# Fitting a nanobody to a phosphotransferase IIB subunit

The surface this nanobody covers is mainly one face of a helix and the strand beside it, on the lactose/cellobiose-specific IIB subunit of a Clostridium phosphotransferase system. The binder reaches it through two loops, CDR1 and CDR3.

Target sequence: MKIVLVCLNGMSTGDLVNKMNKISIEKNLDLDITGVGYTDIVKEIDGASVILLGPQVKHYIRKVREMAEPKEIPVQIIDHITYGMRNADKVIDLALNIAKK

Starting nanobody: QVQLQESGGGLVQAGGSLRLSCAASGRTSNLKVMGWFRQAPGKEREFVTAIRLKDGSTNYADSVKGRFTISRDNAKNTAYLQMNSLKPEDTAVYYCAGTFVQYINPNTPPAYWGQGTQVTVSS

The predicted pose of the binder on its target:
Amino acid sequence: MKIVLVCLNGMSTGDLVNKMNKISIEKNLDLDITGVGYTDIVKEIDGASVILLGPQVKHYIRKVREMAEPKEIPVQIIDHITYGMRNADKVIDLALNIAKK
Amino acid sequence: QVQLQESGGGLVQAGGSLRLSCAASGRTSNLKVMGWFRQAPGKEREFVTAIRLKDGSTNYADSVKGRFTISRDNAKNTAYLQMNSLKPEDTAVYYCAGTFVQYINPNTPPAYWGQGTQVTVSS
Repeated sequence: MKIVLVCLNGMSTGDLVNKMNKISIEKNLDLDITGVGYTDIVKEIDGASVILLGPQVKHYIRKVREMAEPKEIPVQIIDHITYGMRNADKVIDLALNIAKK
Repeated sequence: QVQLQESGGGLVQAGGSLRLSCAASGRTSNLKVMGWFRQAPGKEREFVTAIRLKDGSTNYADSVKGRFTISRDNAKNTAYLQMNSLKPEDTAVYYCAGTFVQYINPNTPPAYWGQGTQVTVSS
């Protein structure tokens, strides 16, 4: 299952992405988490099961949904506290909950 | 888990060559980038080079450009560092690193580190 995290720059996403992938391996969840800036979403959208926006890019949600809706990919915003705390477990739970819709 | 194991370090004369290997084992299927960092005595760990496993694209620190070459063998889950024209300034512990981030970025924190291998370049 491919999870795409969208944020302002790759530096803020990289730590969270690495933490989420480590948890996936540890818990045997078979997740592939990748991080991308807004302008590069098109490079990673193919095969994505869910797109999560960091709070700093929440104002792009309408434009991201325009890209994702033709592919039936759900899009949600990560809340500011979860993102700021780098709470990788909660971000994984959000992704799994949305993908099951 | 993922384990990284370096090999190929040693003592070499200035102007000589050395080849380091880093074998990745465990659940390696989602690793995106492998690379090398080094730490000289009294200095901070610094980026040397990285390779994107998917397409083979590379990034090099300026201090090693033209002398060092990174490559990979995806069938063996192994990255290689060919070090040519070695200088005493290249003396350091060399650490293999692996990450799940898809970008080649010297400032991206790696997910995994190897134990390090000593490279010593004598004059």

All structures and binding effects here are computed, and none is measured. Numbering runs sequentially along each chain, without an antibody scheme. Each round makes one replacement in the binder and compares it with the working design, the best so far.

## CDR3 between helix and strand

Problem 1. Binder V101 rests against target G14 and V17. Is V101G expected to enhance or reduce affinity?

Solution. It is expected to enhance it, and V101G enters the working design. Glycine only grazes target V17 and N18. Binder Q102 gains a hydrogen bond to the target's G35 backbone and A111 settles against target K22, though T99 loses its bond to target N18. Removing the side chain probably lets the loop seat differently.

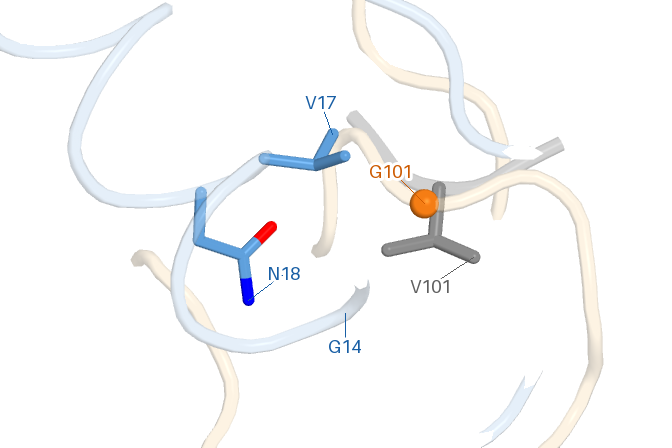
V101G beside target G14, V17 and N18, with the old side chain gray, the new one orange and target residues blue. Dashes in these pictures mark polar contacts in a single prediction; the description keeps to bonds found in a majority of the models.

Problem 2. Binder Q102 hydrogen-bonds to target T34, E44 and the G35 backbone. In your view, is Q102K a gain or a loss for binding?

Solution. A predicted loss. Lysine forms a salt bridge with target E44, but the strand bonds disappear and binder Y103 leaves target V36. The charge pair apparently cannot make up for that hold on the strand.

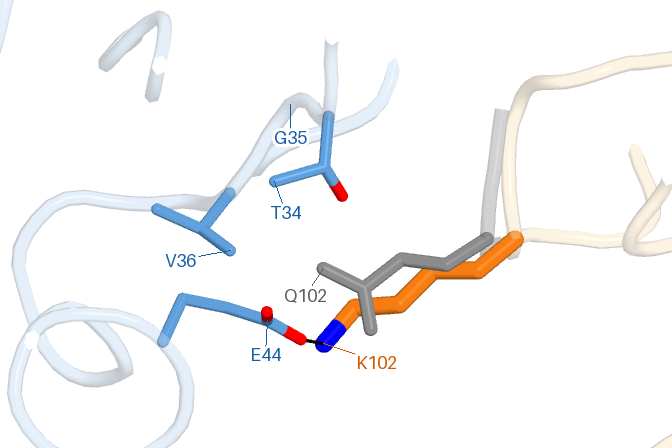
Q102K with target T34, G35, V36 and E44.

## CDR1 at the strand

Problem 3. Binder N30 hydrogen-bonds to the target's L31 backbone and lies against its D32. How would you summarise the binding consequence of N30T?

Solution. Reduced binding is predicted. Threonine still meets target D32 but loses the bond, perhaps because its polar group has a shorter reach.

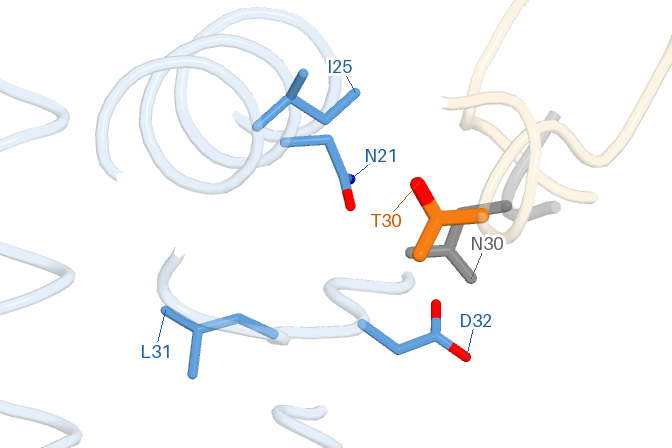
N30T with target N21, I25, L31 and D32.

## Aromatic rings in CDR3

Problem 4. Binder Y103 contacts target G10 and V36, and hydrogen-bonds to target D40 and the G37 backbone. Does Y103K tend to improve or spoil binding?

Solution. It is predicted to spoil it. Lysine merely brushes target M11. Binder T99 regains its bond to target N18, but the contacts Q102 and A111 gained in round 1 disappear. A flexible chain seems a poor substitute for a ring that both packs and bonds.

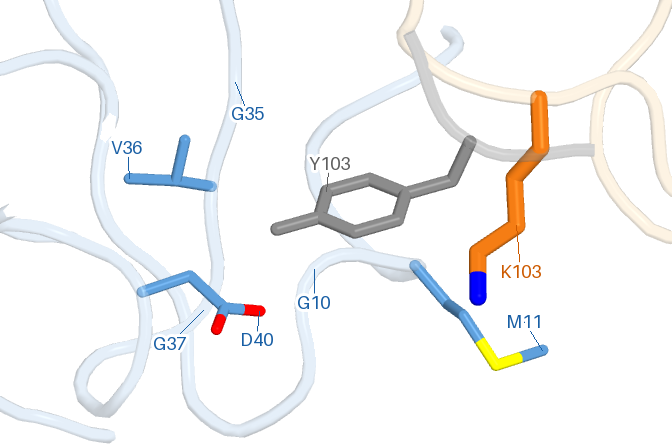
Y103K with target G10, M11, V36, G37 and D40.

Problem 5. Binder F100 lies across target N18, N21 and I25, its backbone bonding to N18. True or false: F100L would outperform the working design.

Solution. False, it is predicted to underperform by a wide margin. The variant cannot be placed reliably on the target. The broad ring may cover this helix face in a way leucine cannot.

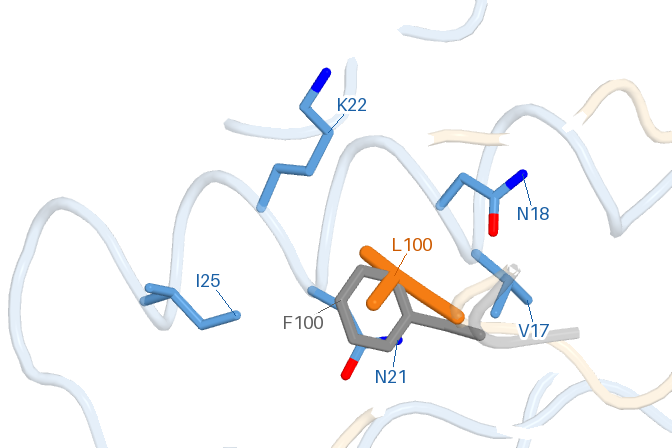
F100L laid onto the earlier design's pose, with target N18, N21 and I25.

## Contacts at either end of the helix

Problem 6. Binder N30 touches target D32 and bonds to the L31 backbone. Is N30V better, worse or the same for binding?

Solution. Far worse in the prediction, with no dependable bound arrangement. Valine resembles threonine in shape but has no polar group, which probably suits a spot beside exposed backbone even less.

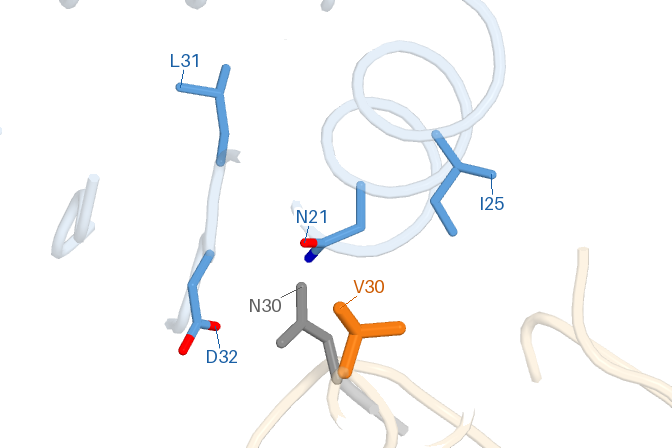
N30V with target N21, I25, L31 and D32.

Problem 7. Binder N107 has no persistent target contact in the working design. Is N107R expected to enhance or reduce affinity?

Solution. It is expected to do neither, so N107 stays. Arginine also finds no lasting partner, suggesting that this side chain contributes little.

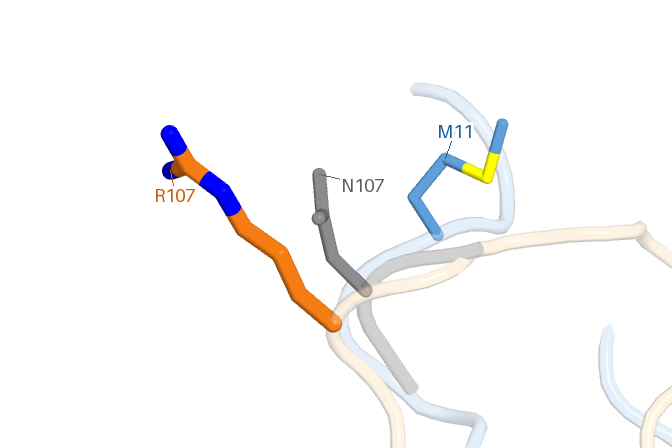
N107R near target M11.

Problem 8. Binder N30 offers its amide to the target's L31 backbone, next to target D32. Would you call N30D a gain or a loss?

Solution. A large predicted loss, and the binder's placement becomes uncertain. Aspartate keeps the shape but cannot donate a side-chain hydrogen bond, and target D32 may repel its charge.

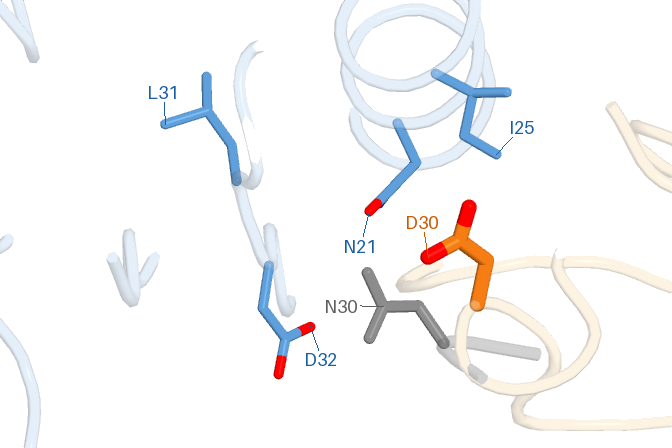
N30D laid onto the earlier design's pose, with target L31 and D32.

Problem 9. Binder R27 leans on target I25 and hydrogen-bonds to target N28. Summarise the binding consequence of R27Y.

Solution. Predicted binding is about unaltered, and R27 stays. Tyrosine keeps the I25 contact and bonds to target D30 instead, apparently an even trade.

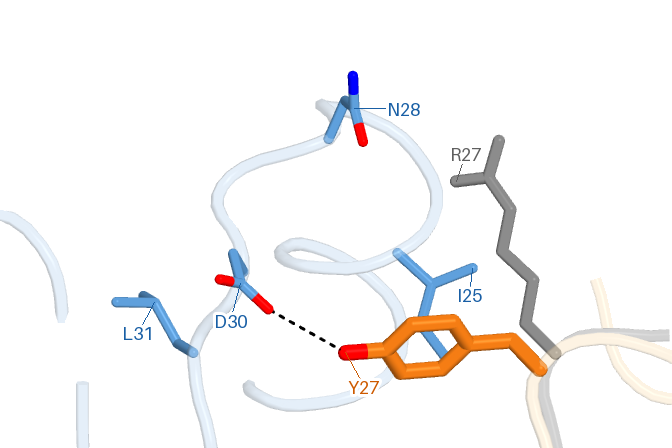
R27Y with target I25, N28, D30 and L31.

## CDR3 along the helix

Problem 10. Binder Y103 sits against target G10 and V36, bonding to target D40 and the G37 backbone. Would Y103N improve or spoil binding?

Solution. It is predicted to spoil it. Asparagine hardly reaches target G10. Binder Q102 loses its bonds to target T34 and G35, and A111 its packing against target K22. As with lysine, losing the ring seems to unsettle the surrounding loop.

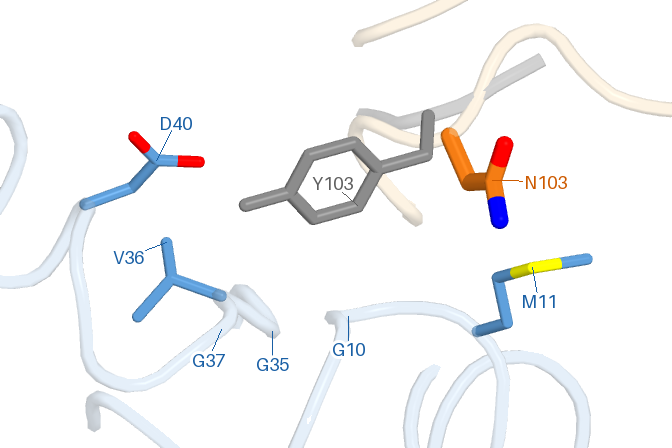
Y103N with target G10, M11, V36, G37 and D40.

Problem 11. Binder T108 nestles against target G14 and D15. True or false: T108K would outperform the working design.

Solution. False, it is expected to underperform. Lysine makes no lasting contact, even with the target's acidic D15. Binder T99 regains target N18, but binder Q102, Y103 and P109 lose contacts with target G35, V36 and N18, respectively. The spot probably suits a compact residue.

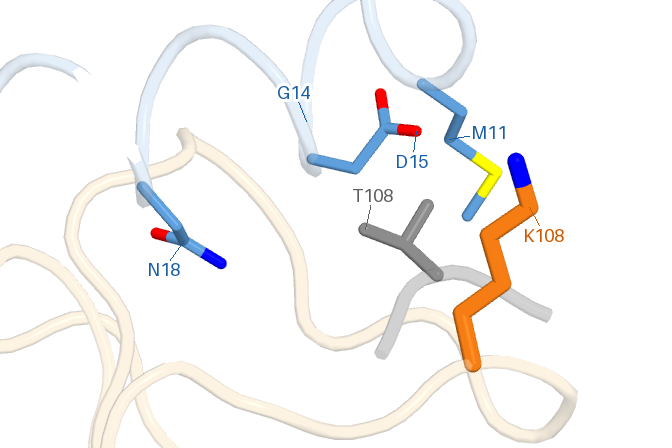
T108K with target M11, G14, D15 and N18.

Problem 12. Binder Y112 lies against target K22. Is Y112Q better, worse or the same as the working design?

Solution. Far worse for predicted binding. Glutamine holds no steady contact. Binder N30 gains a bond to target N21, but binder Q102 loses target G35, and Y103 and A111 stop packing against target V36 and K22. The ring may support the loop by resting on lysine's hydrocarbon stem.

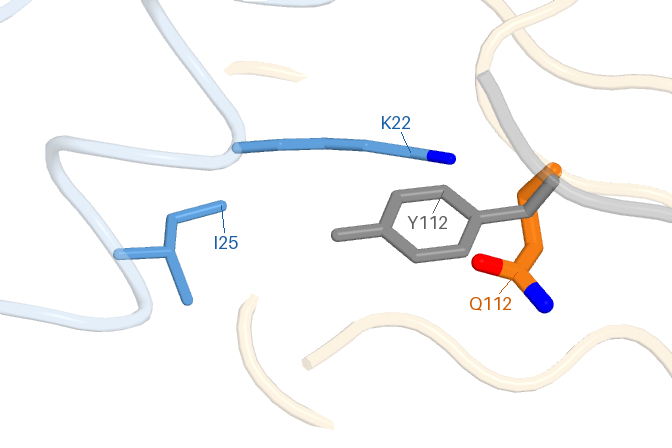
Y112Q with target K22 and I25.

Problem 13. Binder P110 only grazes target N18. Is P110Y expected to enhance or reduce affinity?

Solution. It is expected to enhance it, and P110Y joins V101G in the working design. Tyrosine also just grazes N18, so the benefit is probably indirect, through loop shape. Binder T99 bonds to target N18 again, and P109 takes over from T108 against target G14. Binder Q102 gives up target T34 and E44 but keeps the G35 backbone.

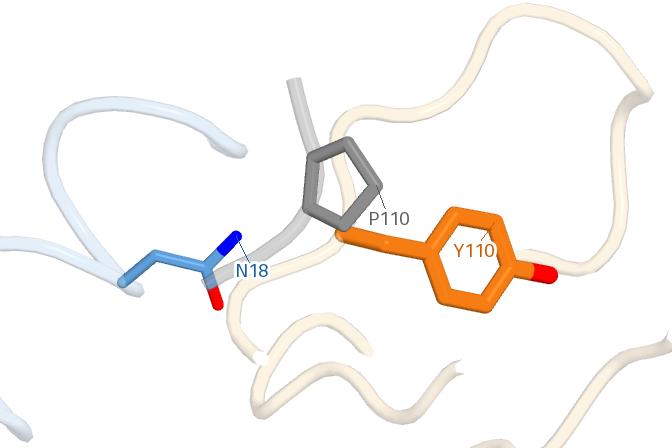
P110Y beside target N18.

Problem 14. Binder N107 now brushes target M11. Do you judge N107G a gain or a loss?

Solution. A predicted wash, so N107 stays. Glycine has no lasting contact, again suggesting that this side chain matters little.

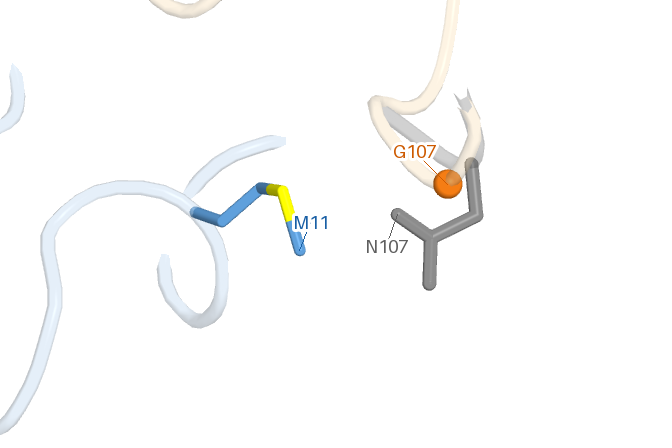
N107G near target M11.

Problem 15. Binder Y112 still rests on target K22. Summarise the binding consequence of Y112W.

Solution. Predicted binding is greatly reduced. Tryptophan also rests on K22, so the contacts do not explain the drop. Its larger ring may fit poorly at the base of the loop.

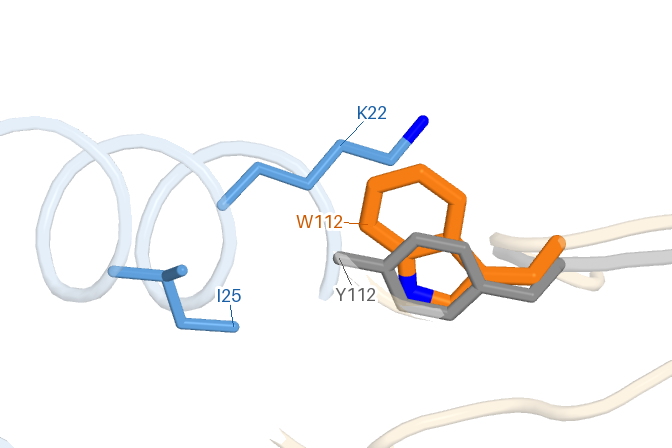
Y112W with target K22 and I25.

Problem 16. With P110Y in place and binder Y112 against target K22, does Y112Q tend to improve or spoil binding?

Solution. It is predicted to spoil it, though less severely than in round 12. Glutamine only skims K22. Together, the replacements here suggest a preference for tyrosine's particular size and shape.

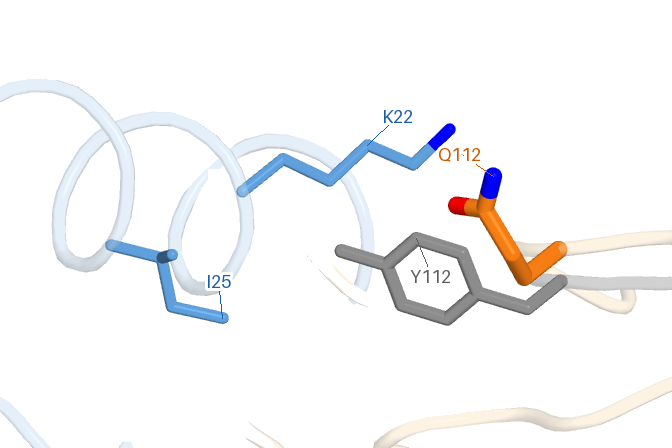
Y112Q beside target K22 and I25.

## CDR3 at the strand backbone

Problem 17. Binder Q102 hydrogen-bonds to the target's G35 backbone. True or false: Q102P would outperform the working design.

Solution. False, it is predicted to underperform. Proline makes only glancing contact with target T34, G35 and V36. Like lysine, it loses the G35 bond, a plausible shared cause.

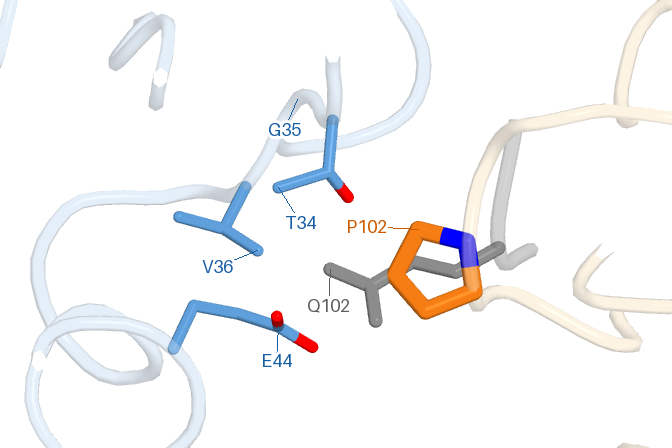
Q102P with target T34, G35, V36 and E44.

## The whole interface

The best design carries V101G and P110Y. It is predicted to bind far better than the start, with moderate confidence in the modelled interface.

Final nanobody: QVQLQESGGGLVQAGGSLRLSCAASGRTSNLKVMGWFRQAPGKEREFVTAIRLKDGSTNYADSVKGRFTISRDNAKNTAYLQMNSLKPEDTAVYYCAGTFGQYINPNTPYAYWGQGTQVTVSS

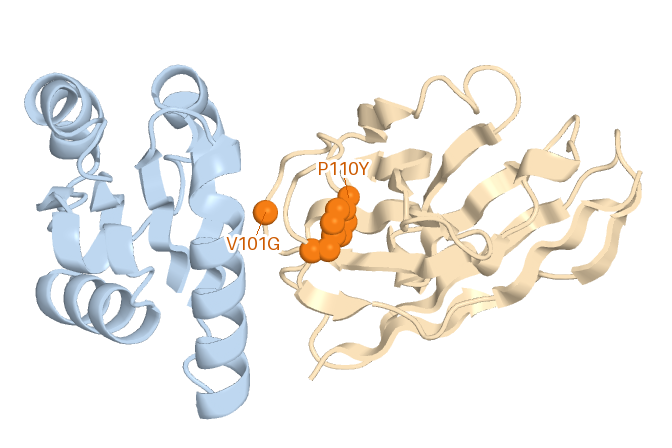
The final complex, with the target pale blue, the binder pale orange and side chains that differ from the start as orange spheres.

Along the target's helix, the predictions favor well-fitted rings on the binder: F100 over target N18, N21 and I25, Y103 by target G10 and M11, and Y112 against target K22. Along the strand, they favor neutral amides at the positions that bond to the target's backbone, binder N30 to L31 and binder Q102 to G35.

Within CDR3, they favor glycine at 101, compact threonine at 108 and tyrosine over proline at 110, probably because these help neighbouring residues settle. Binder positions 27 and 107 tolerate the replacements tried. The predictions argue against exchanging the rings at 100, 103 and 112, removing the amide at 30, putting proline at 102, or adding lysine at 102, 103 or 108, even though acidic target residues lie nearby.